Designing a minibinder against NrdH-redoxin

An exposed beta strand offers a binder backbone hydrogen bonds, but this site also surrounds them with acidic side chains, which are costly to strip of water, and with small nonpolar patches. The target was NrdH-redoxin from Actinomycetota, and the binder was a 67-residue miniprotein. All structures and binding effects here were computed, not measured.

Target sequence: MAPDTPTLTVYCRPWCPDCRRALAWLDEHDIAYVEVDVDADPDARNRAASHNLGALHTPTFELGDDVCIDFRPERLKELLGL

Starting binder: MTIIARMNARHQGRRVTVYLTNRGELYYVADRPFESDAEMRAFRAWLARDFPDLYRRGGGRLRPLHQ

Predicted starting complex, target first:
Amino acid sequence: MAPDTPTLTVYCRPWCPDCRRALAWLDEHDIAYVEVDVDADPDARNRAASHNLGALHTPTFELGDDVCIDFRPERLKELLGL
Amino acid sequence: MTIIARMNARHQGRRVTVYLTNRGELYYVADRPFESDAEMRAFRAWLARDFPDLYRRGGGRLRPLHQ
Repeated sequence: MAPDTPTLTVYCRPWCPDCRRALAWLDEHDIAYVEVDVDADPDARNRAASHNLGALHTPTFELGDDVCIDFRPERLKELLGL
Repeated sequence: MTIIARMNARHQGRRVTVYLTNRGELYYVADRPFESDAEMRAFRAWLARDFPDLYRRGGGRLRPLHQ
């Protein structure tokens, strides 16, 4: 069976201060992630907004079926089993 | 070229960044050069295993980000 481990995806805009804090936090904790630019990828923008009733918040984190809207370190630790 | 996604991770002691462009191209930067074909194959296999959507969107080809 191919690995089922989900990838942590972070939906961001360039120069968003909360996104910069979130990515620095992930880097500090050696957490692997994929940052997706919602301004450059309309499908990603729509997917990020779908998690919040059509309202786009950045950063938005996606890990499998789990979602974290905005940068919330305690929620992220819970999702990541930290 | 427009970068639409960026992956950051530590792989076997290297910091790696992989960029996906809007043309479906993957480029990588590593903080230390890969020193053998075996290391490069391991990196590619890990990327395909742990980041499959990114790898698929890039057509399974990796290029170093520099000329």

Initially, the binder's first strand paired with the backbone of target Tyr33, Glu35 and Asp37. Each round made replacements in the parent, meaning the best binder so far, and only predicted improvements were carried forward.

1. The first replacement was arginine in place of Asn22, a loop residue with no lasting target contact. Scoring suggested essentially unchanged binding. The arginine hydrogen-bonded to the backbone of target Ala40, perhaps gaining only enough to pay for ordering a flexible side chain.

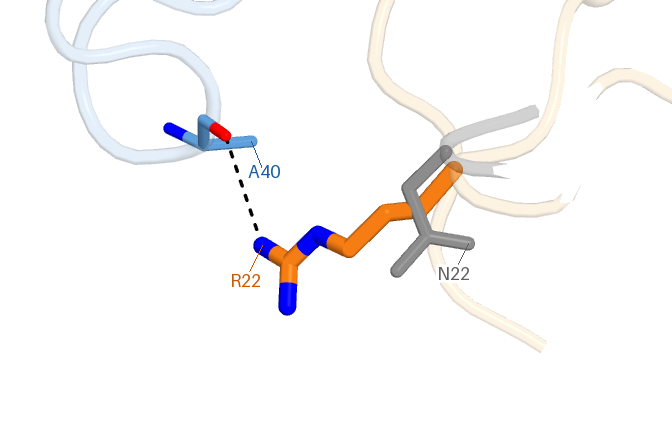
Arginine (orange) in place of Asn22 (gray), with target Ala40 (blue). Here and below, any dashes link polar atoms that lie close in one sampled model; the text counts only contacts that most of the models share.

2. Threonine went in place of Asp50, a first-helix residue sharing a backbone hydrogen bond with target Thr7. The modeled complex suggested looser binding. Thr50 only grazed Thr7, and the lost bond apparently outweighed added packing elsewhere.

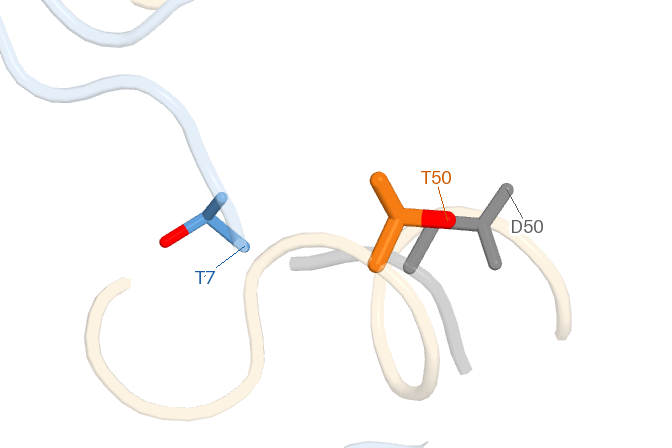
Threonine in place of Asp50, with target Thr7.

3. Histidine in place of Arg49, a helix residue with no consistent target partner, was expected to leave affinity about intact. The histidine merely brushed target Pro3, so neither side chain seemed to contribute much.

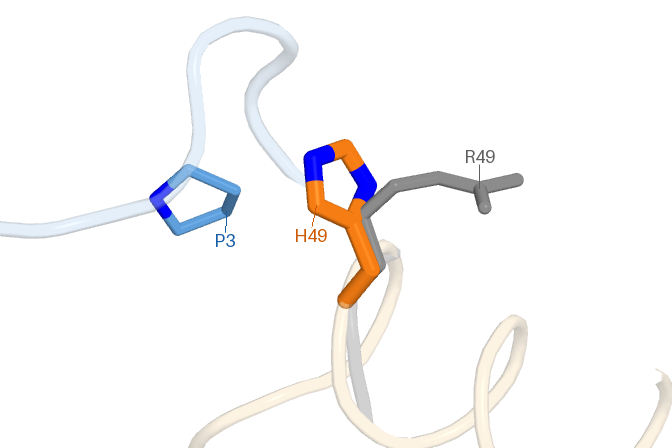
Histidine in place of Arg49, with target Pro3.

4. Methionine went in place of first-strand Arg6, which met target Glu35 through backbone pairing, packing and a salt bridge. The binder was predicted to be far weaker than the parent. No reliable complex emerged, though losing the positive charge beside Glu35 was a plausible cause.

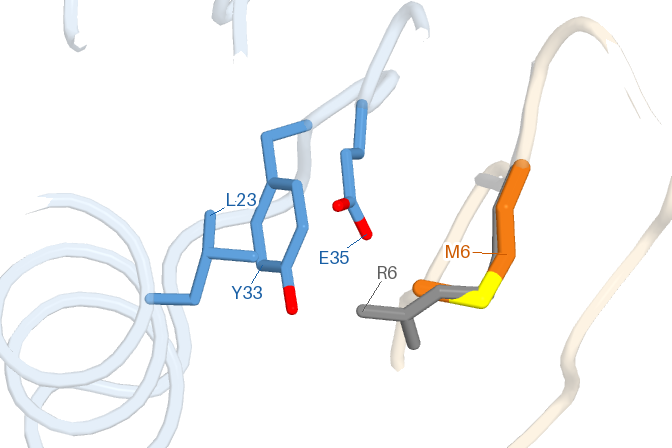
Methionine in place of Arg6, with target Leu23, Tyr33 and Glu35.

5. Tryptophan went in place of Asn8, which lay against target Tyr33, paired with its backbone and made a further hydrogen bond to it. Scoring suggested much poorer binding. The binder's placement became uncertain, possibly because the indole could not fit where a small amide had.

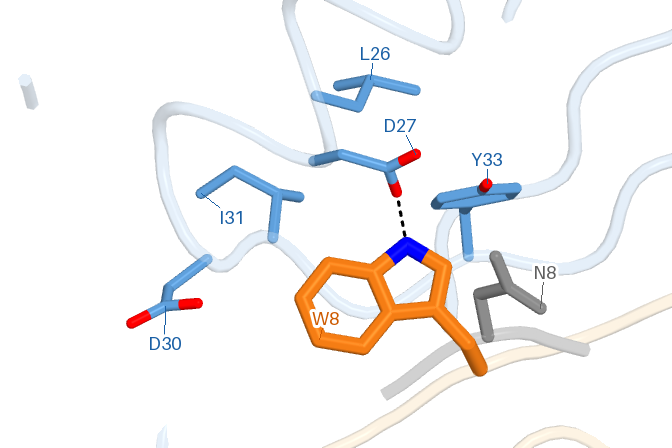
Tryptophan in place of Asn8, with target Asp27, Ile31 and Tyr33.

6. Isoleucine went in place of first-strand Ala5, which lightly touched target Val34, Glu35 and Val36. Modeling suggested far looser binding. There was no dependable structure to inspect, but a bulky, branched side chain may have held the strands apart.

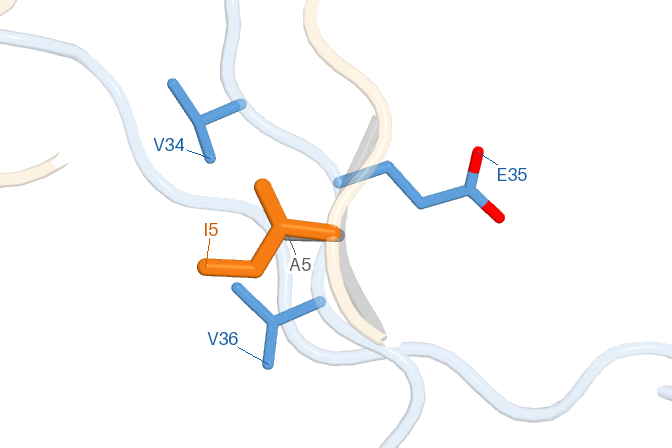
Isoleucine in place of Ala5, with target Val34, Glu35 and Val36.

7. This round put histidine in place of Ile4 and asparagine in place of Arg57. Ile4 had paired with target Asp37 and rested on Ala40, while second-helix Arg57 formed a salt bridge with target Asp41. Affinity was expected to fall. His4 kept the old contacts and added a hydrogen bond to Ala40's backbone, but Asn57 lost the bridge. That loss may have dominated, although neither replacement was tested alone.

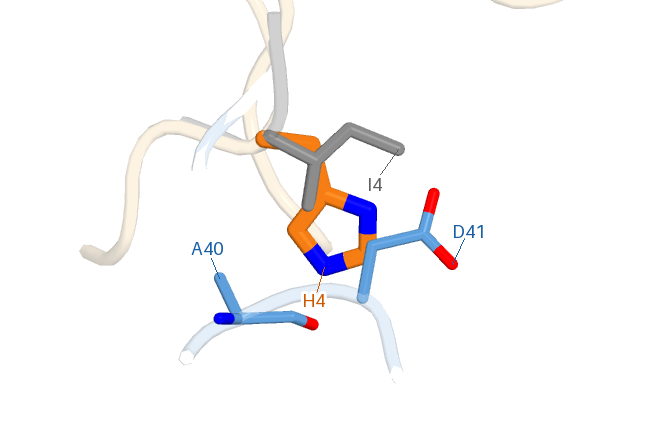
Histidine in place of Ile4, with target Ala40 and Asp41.

8. Phenylalanine went in place of Arg6 and lysine in place of Arg10, the salt-bridge partners of target Glu35 and Asp30, respectively. The prediction was a much weaker binder, and it could not be placed with confidence. As in round 4, removing Arg6 might have sufficed, leaving lysine's effect unknown.

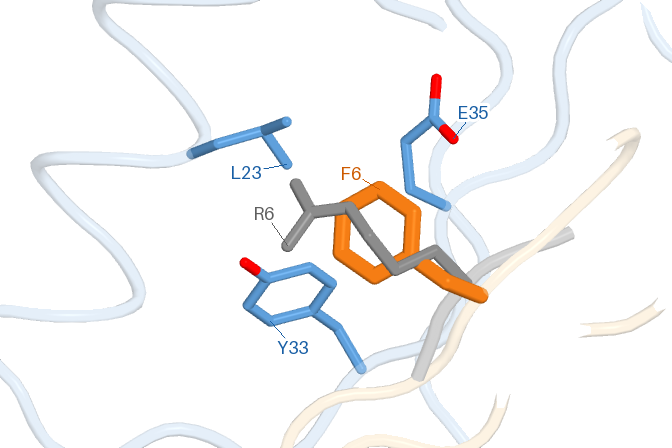
Phenylalanine in place of Arg6, with target Leu23, Tyr33 and Glu35.

9. Valine went in place of Ile4, which rested on target Ala40, and threonine in place of Asn8, the partner of target Tyr33. Scoring suggested poorer binding. Both retained their backbone pairing, but the Ala40 packing and the extra Tyr33 hydrogen bond disappeared, probably because the shorter side chains lacked reach.

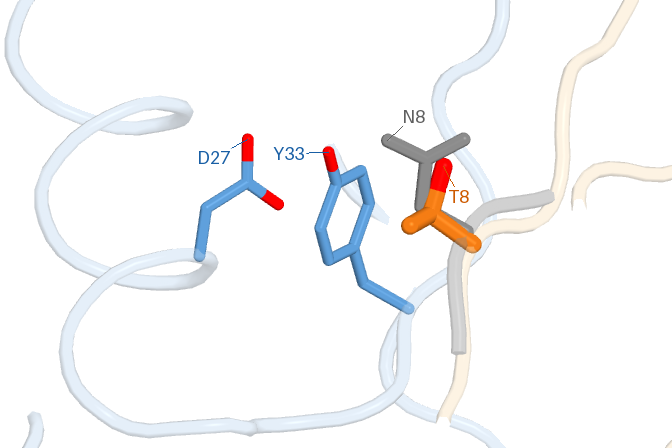
Threonine in place of Asn8, with target Asp27 and Tyr33.

10. Glycine went in place of first-strand Ala9, which sat against target Ala32. The modeled complex suggested tighter binding, making this the parent. Gly9 hardly met Ala32, but binder Ala5 now packed against target Val36, and binder Asp50 against target Thr5. Removing a methyl group may have let the surfaces settle together.

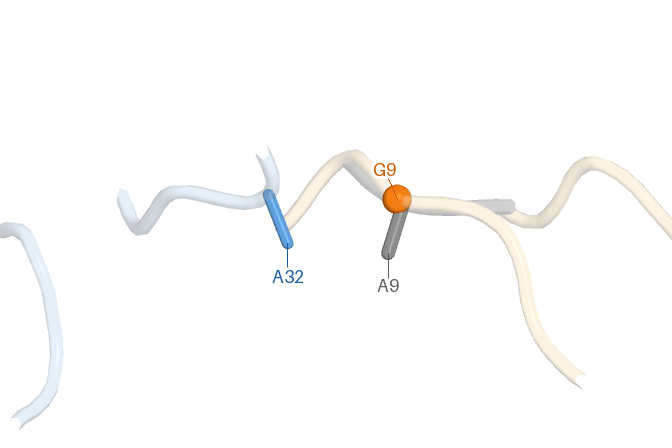
Glycine in place of Ala9, with target Ala32.

11. Proline went in place of Arg10, which bridged to target Asp30, along with arginine in place of the unengaged Asn22. The pair was expected to raise affinity, and both were kept. Pro10 nestled against target Asp30 and Ala32, Arg22 skimmed target Ala40, and binder Asp50 lost its packing with target Thr5. Since Arg22 had been neutral in an earlier parent, proline's compact, rigid ring was the likelier contributor.

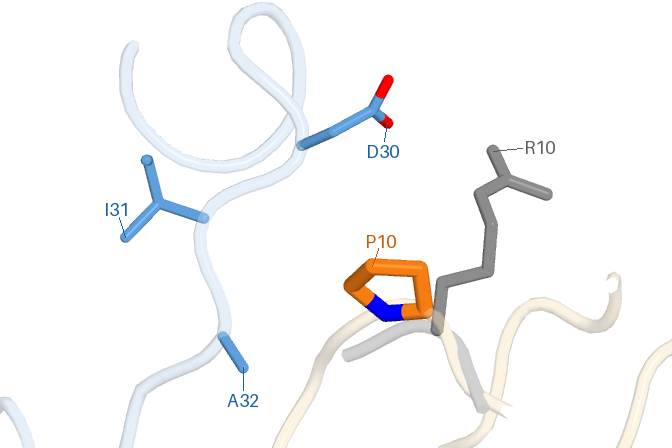
Proline in place of Arg10, with target Asp30, Ile31 and Ala32.

12. Glutamine went in place of Asp50, which had a backbone hydrogen bond with target Thr7. The binder was predicted to be stronger and became the parent. Gln50 kept that bond and added others to the backbone of target Thr5 and Pro6, plausibly because it was longer and could donate hydrogen bonds. Elsewhere, binder Arg15 gained a salt bridge to target Asp27, while binder Met7 lost its packing against target Val34.

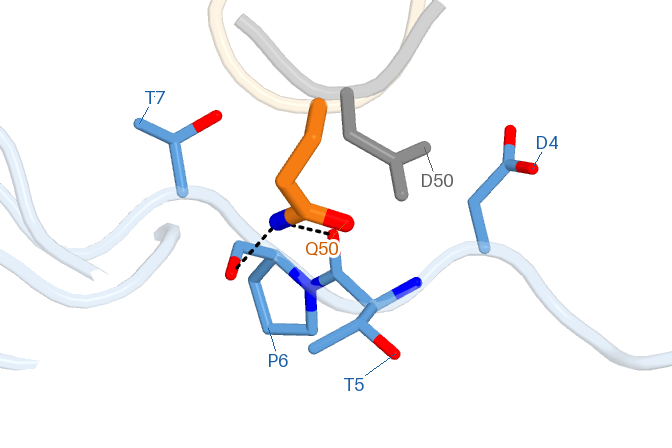
Glutamine in place of Asp50, with target Thr5, Pro6 and Thr7.

13. Threonine went in place of Asn8, by now hydrogen-bonded to target Asp27 and Tyr33, and arginine in place of Pro10, which lay on target Asp30 and Ala32. Scoring suggested far poorer binding. Arg10 recovered its Asp30 salt bridge, but the proline packing and asparagine's side-chain bonds were gone. Either loss could have mattered.

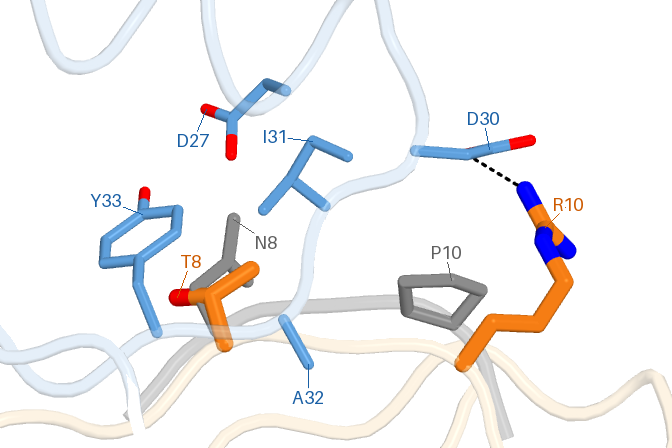
Threonine in place of Asn8 and arginine in place of Pro10, with target Asp27, Asp30, Ala32 and Tyr33.

14. Glycine went in place of Ala5, which contacted target Val36, and tryptophan in place of second-strand Arg15, which bridged to target Asp27 and Asp30. Modeling suggested looser binding. Trp15 lay against both aspartates without offsetting their charge, and Gly5 scarcely reached the target, so the cause was ambiguous.

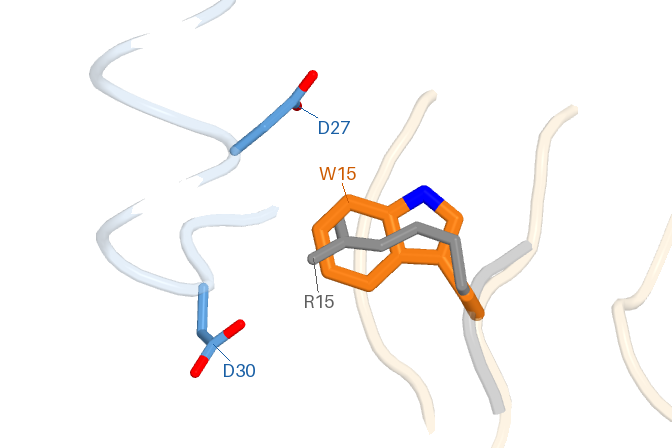
Tryptophan in place of Arg15, with target Asp27 and Asp30.

15. Tyrosine in place of Arg15, the partner of those same aspartates, was expected to leave affinity roughly intact. Tyr15 hydrogen-bonded to target Asp27, suggesting that a neutral donor could stand in for the salt bridges. The parent kept arginine.

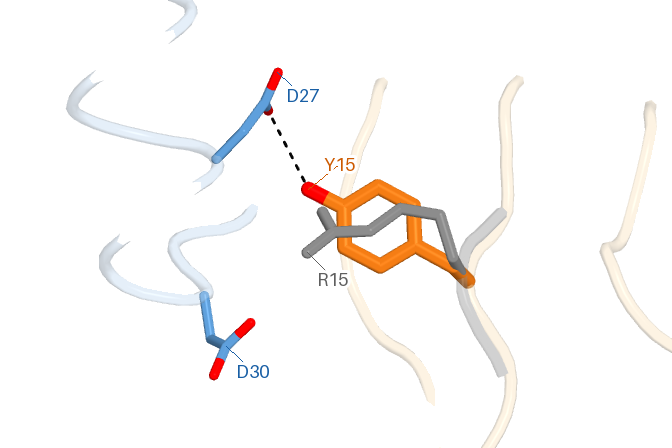
Tyrosine in place of Arg15, with target Asp27 and Asp30.

16. Glycine alone went in place of Ala5, which packed against target Val36. The binder was predicted to be weaker. Gly5 only brushed target Glu35, so the methyl's packing probably mattered, and its loss could have explained round 14. With isoleucine also disfavored, the space appeared to be alanine-sized.

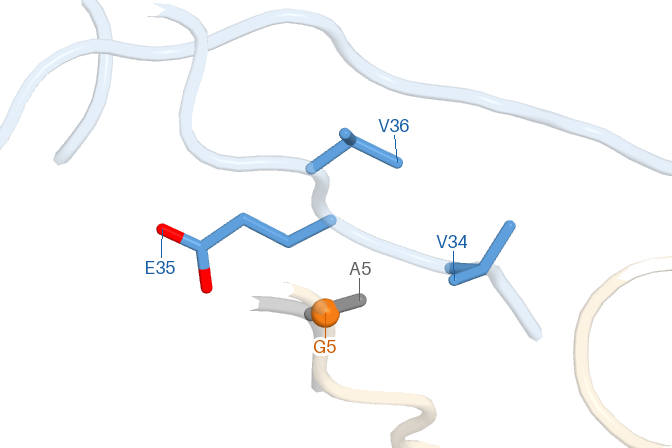
Glycine in place of Ala5, with target Val34, Glu35 and Val36.

17. Asparagine went in place of both Arg22, which skimmed target Ala40, and Gln50, which bonded to target Thr5, Pro6 and Thr7. Scoring suggested poorer binding. Asn22 had no stable contact, and Asn50 retained only the Thr7 bond. Its amide, one methylene shorter than glutamine's side chain, probably fell short of the other two.

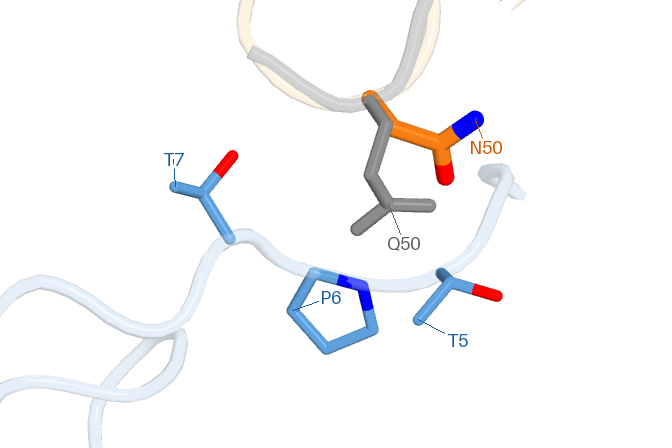
Asparagine in place of Gln50, with target Thr5, Pro6 and Thr7.

18. Tyrosine went in place of Pro10, which rested on target Asp30 and Ala32. The modeled complex suggested much looser binding. Tyr10 found no lasting partner, binder Arg15 lost its bridge to target Asp27, and binder Gln50 its bond to target Pro6. Proline may therefore have helped seat the wider interface.

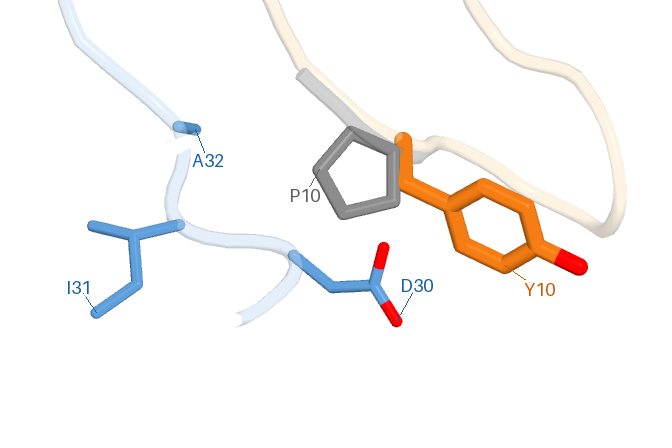
Tyrosine in place of Pro10, with target Asp30, Ile31 and Ala32.

19. Tyrosine in place of second-helix Leu54, which just reached target Val34, was expected to lower affinity. The ring packed against target Val34 and Val36, but binder Ala5, Pro10 and Gln50 lost contacts with target Val36, Ala32 and Thr5, respectively. The added bulk seemingly displaced more useful interactions.

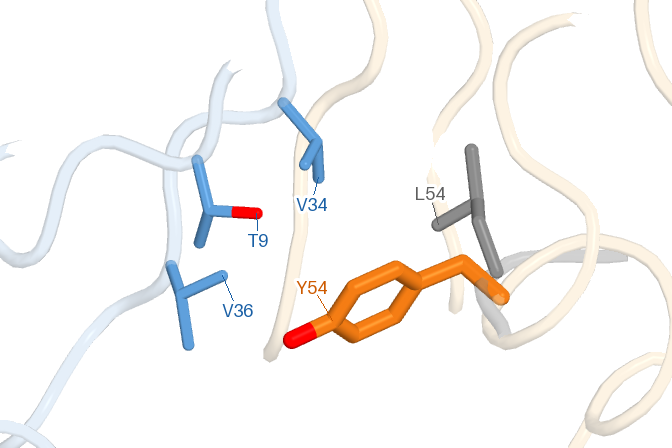
Tyrosine in place of Leu54, with target Thr9, Val34 and Val36.

The best design came from round 12, carried Gly9, Pro10, Arg22 and Gln50, and had a confidently modeled interface. It was predicted to bind far better than the starting design.

Final binder: MTIIARMNGPHQGRRVTVYLTRRGELYYVADRPFESDAEMRAFRAWLARQFPDLYRRGGGRLRPLHQ

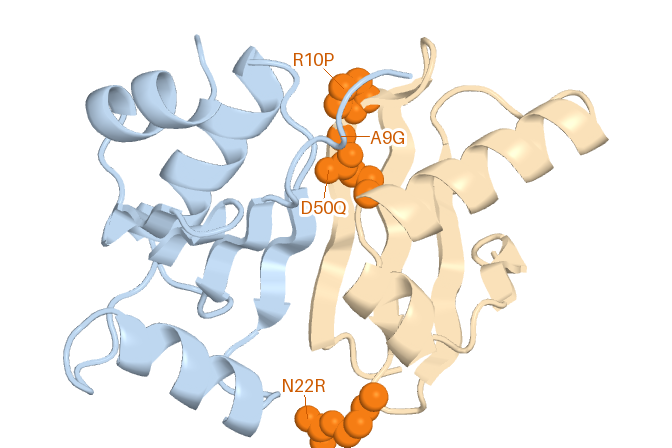
The final complex, with the target pale blue, the binder pale orange and side chains differing from the start as orange spheres.

Overall, the predictions favored a binder strand paired with target Tyr33, Glu35 and Asp37 and carrying closely fitted side chains. These were Ile4 against target Ala40, a small Ala5 against target Val36, a positive Arg6 for target Glu35, and the Asn8 amide for target Asp27 and Tyr33, followed by compact Gly9 and Pro10 beside target Ala32. Beyond the strand, they favored glutamine's reach at binder position 50 and accepted either arginine or tyrosine at 15 as a donor to target Asp27. They disfavored nonpolar residues at binder position 6, shorter ones at 50, glycine at 5, and extra bulk at 5, 8, 10 or 54.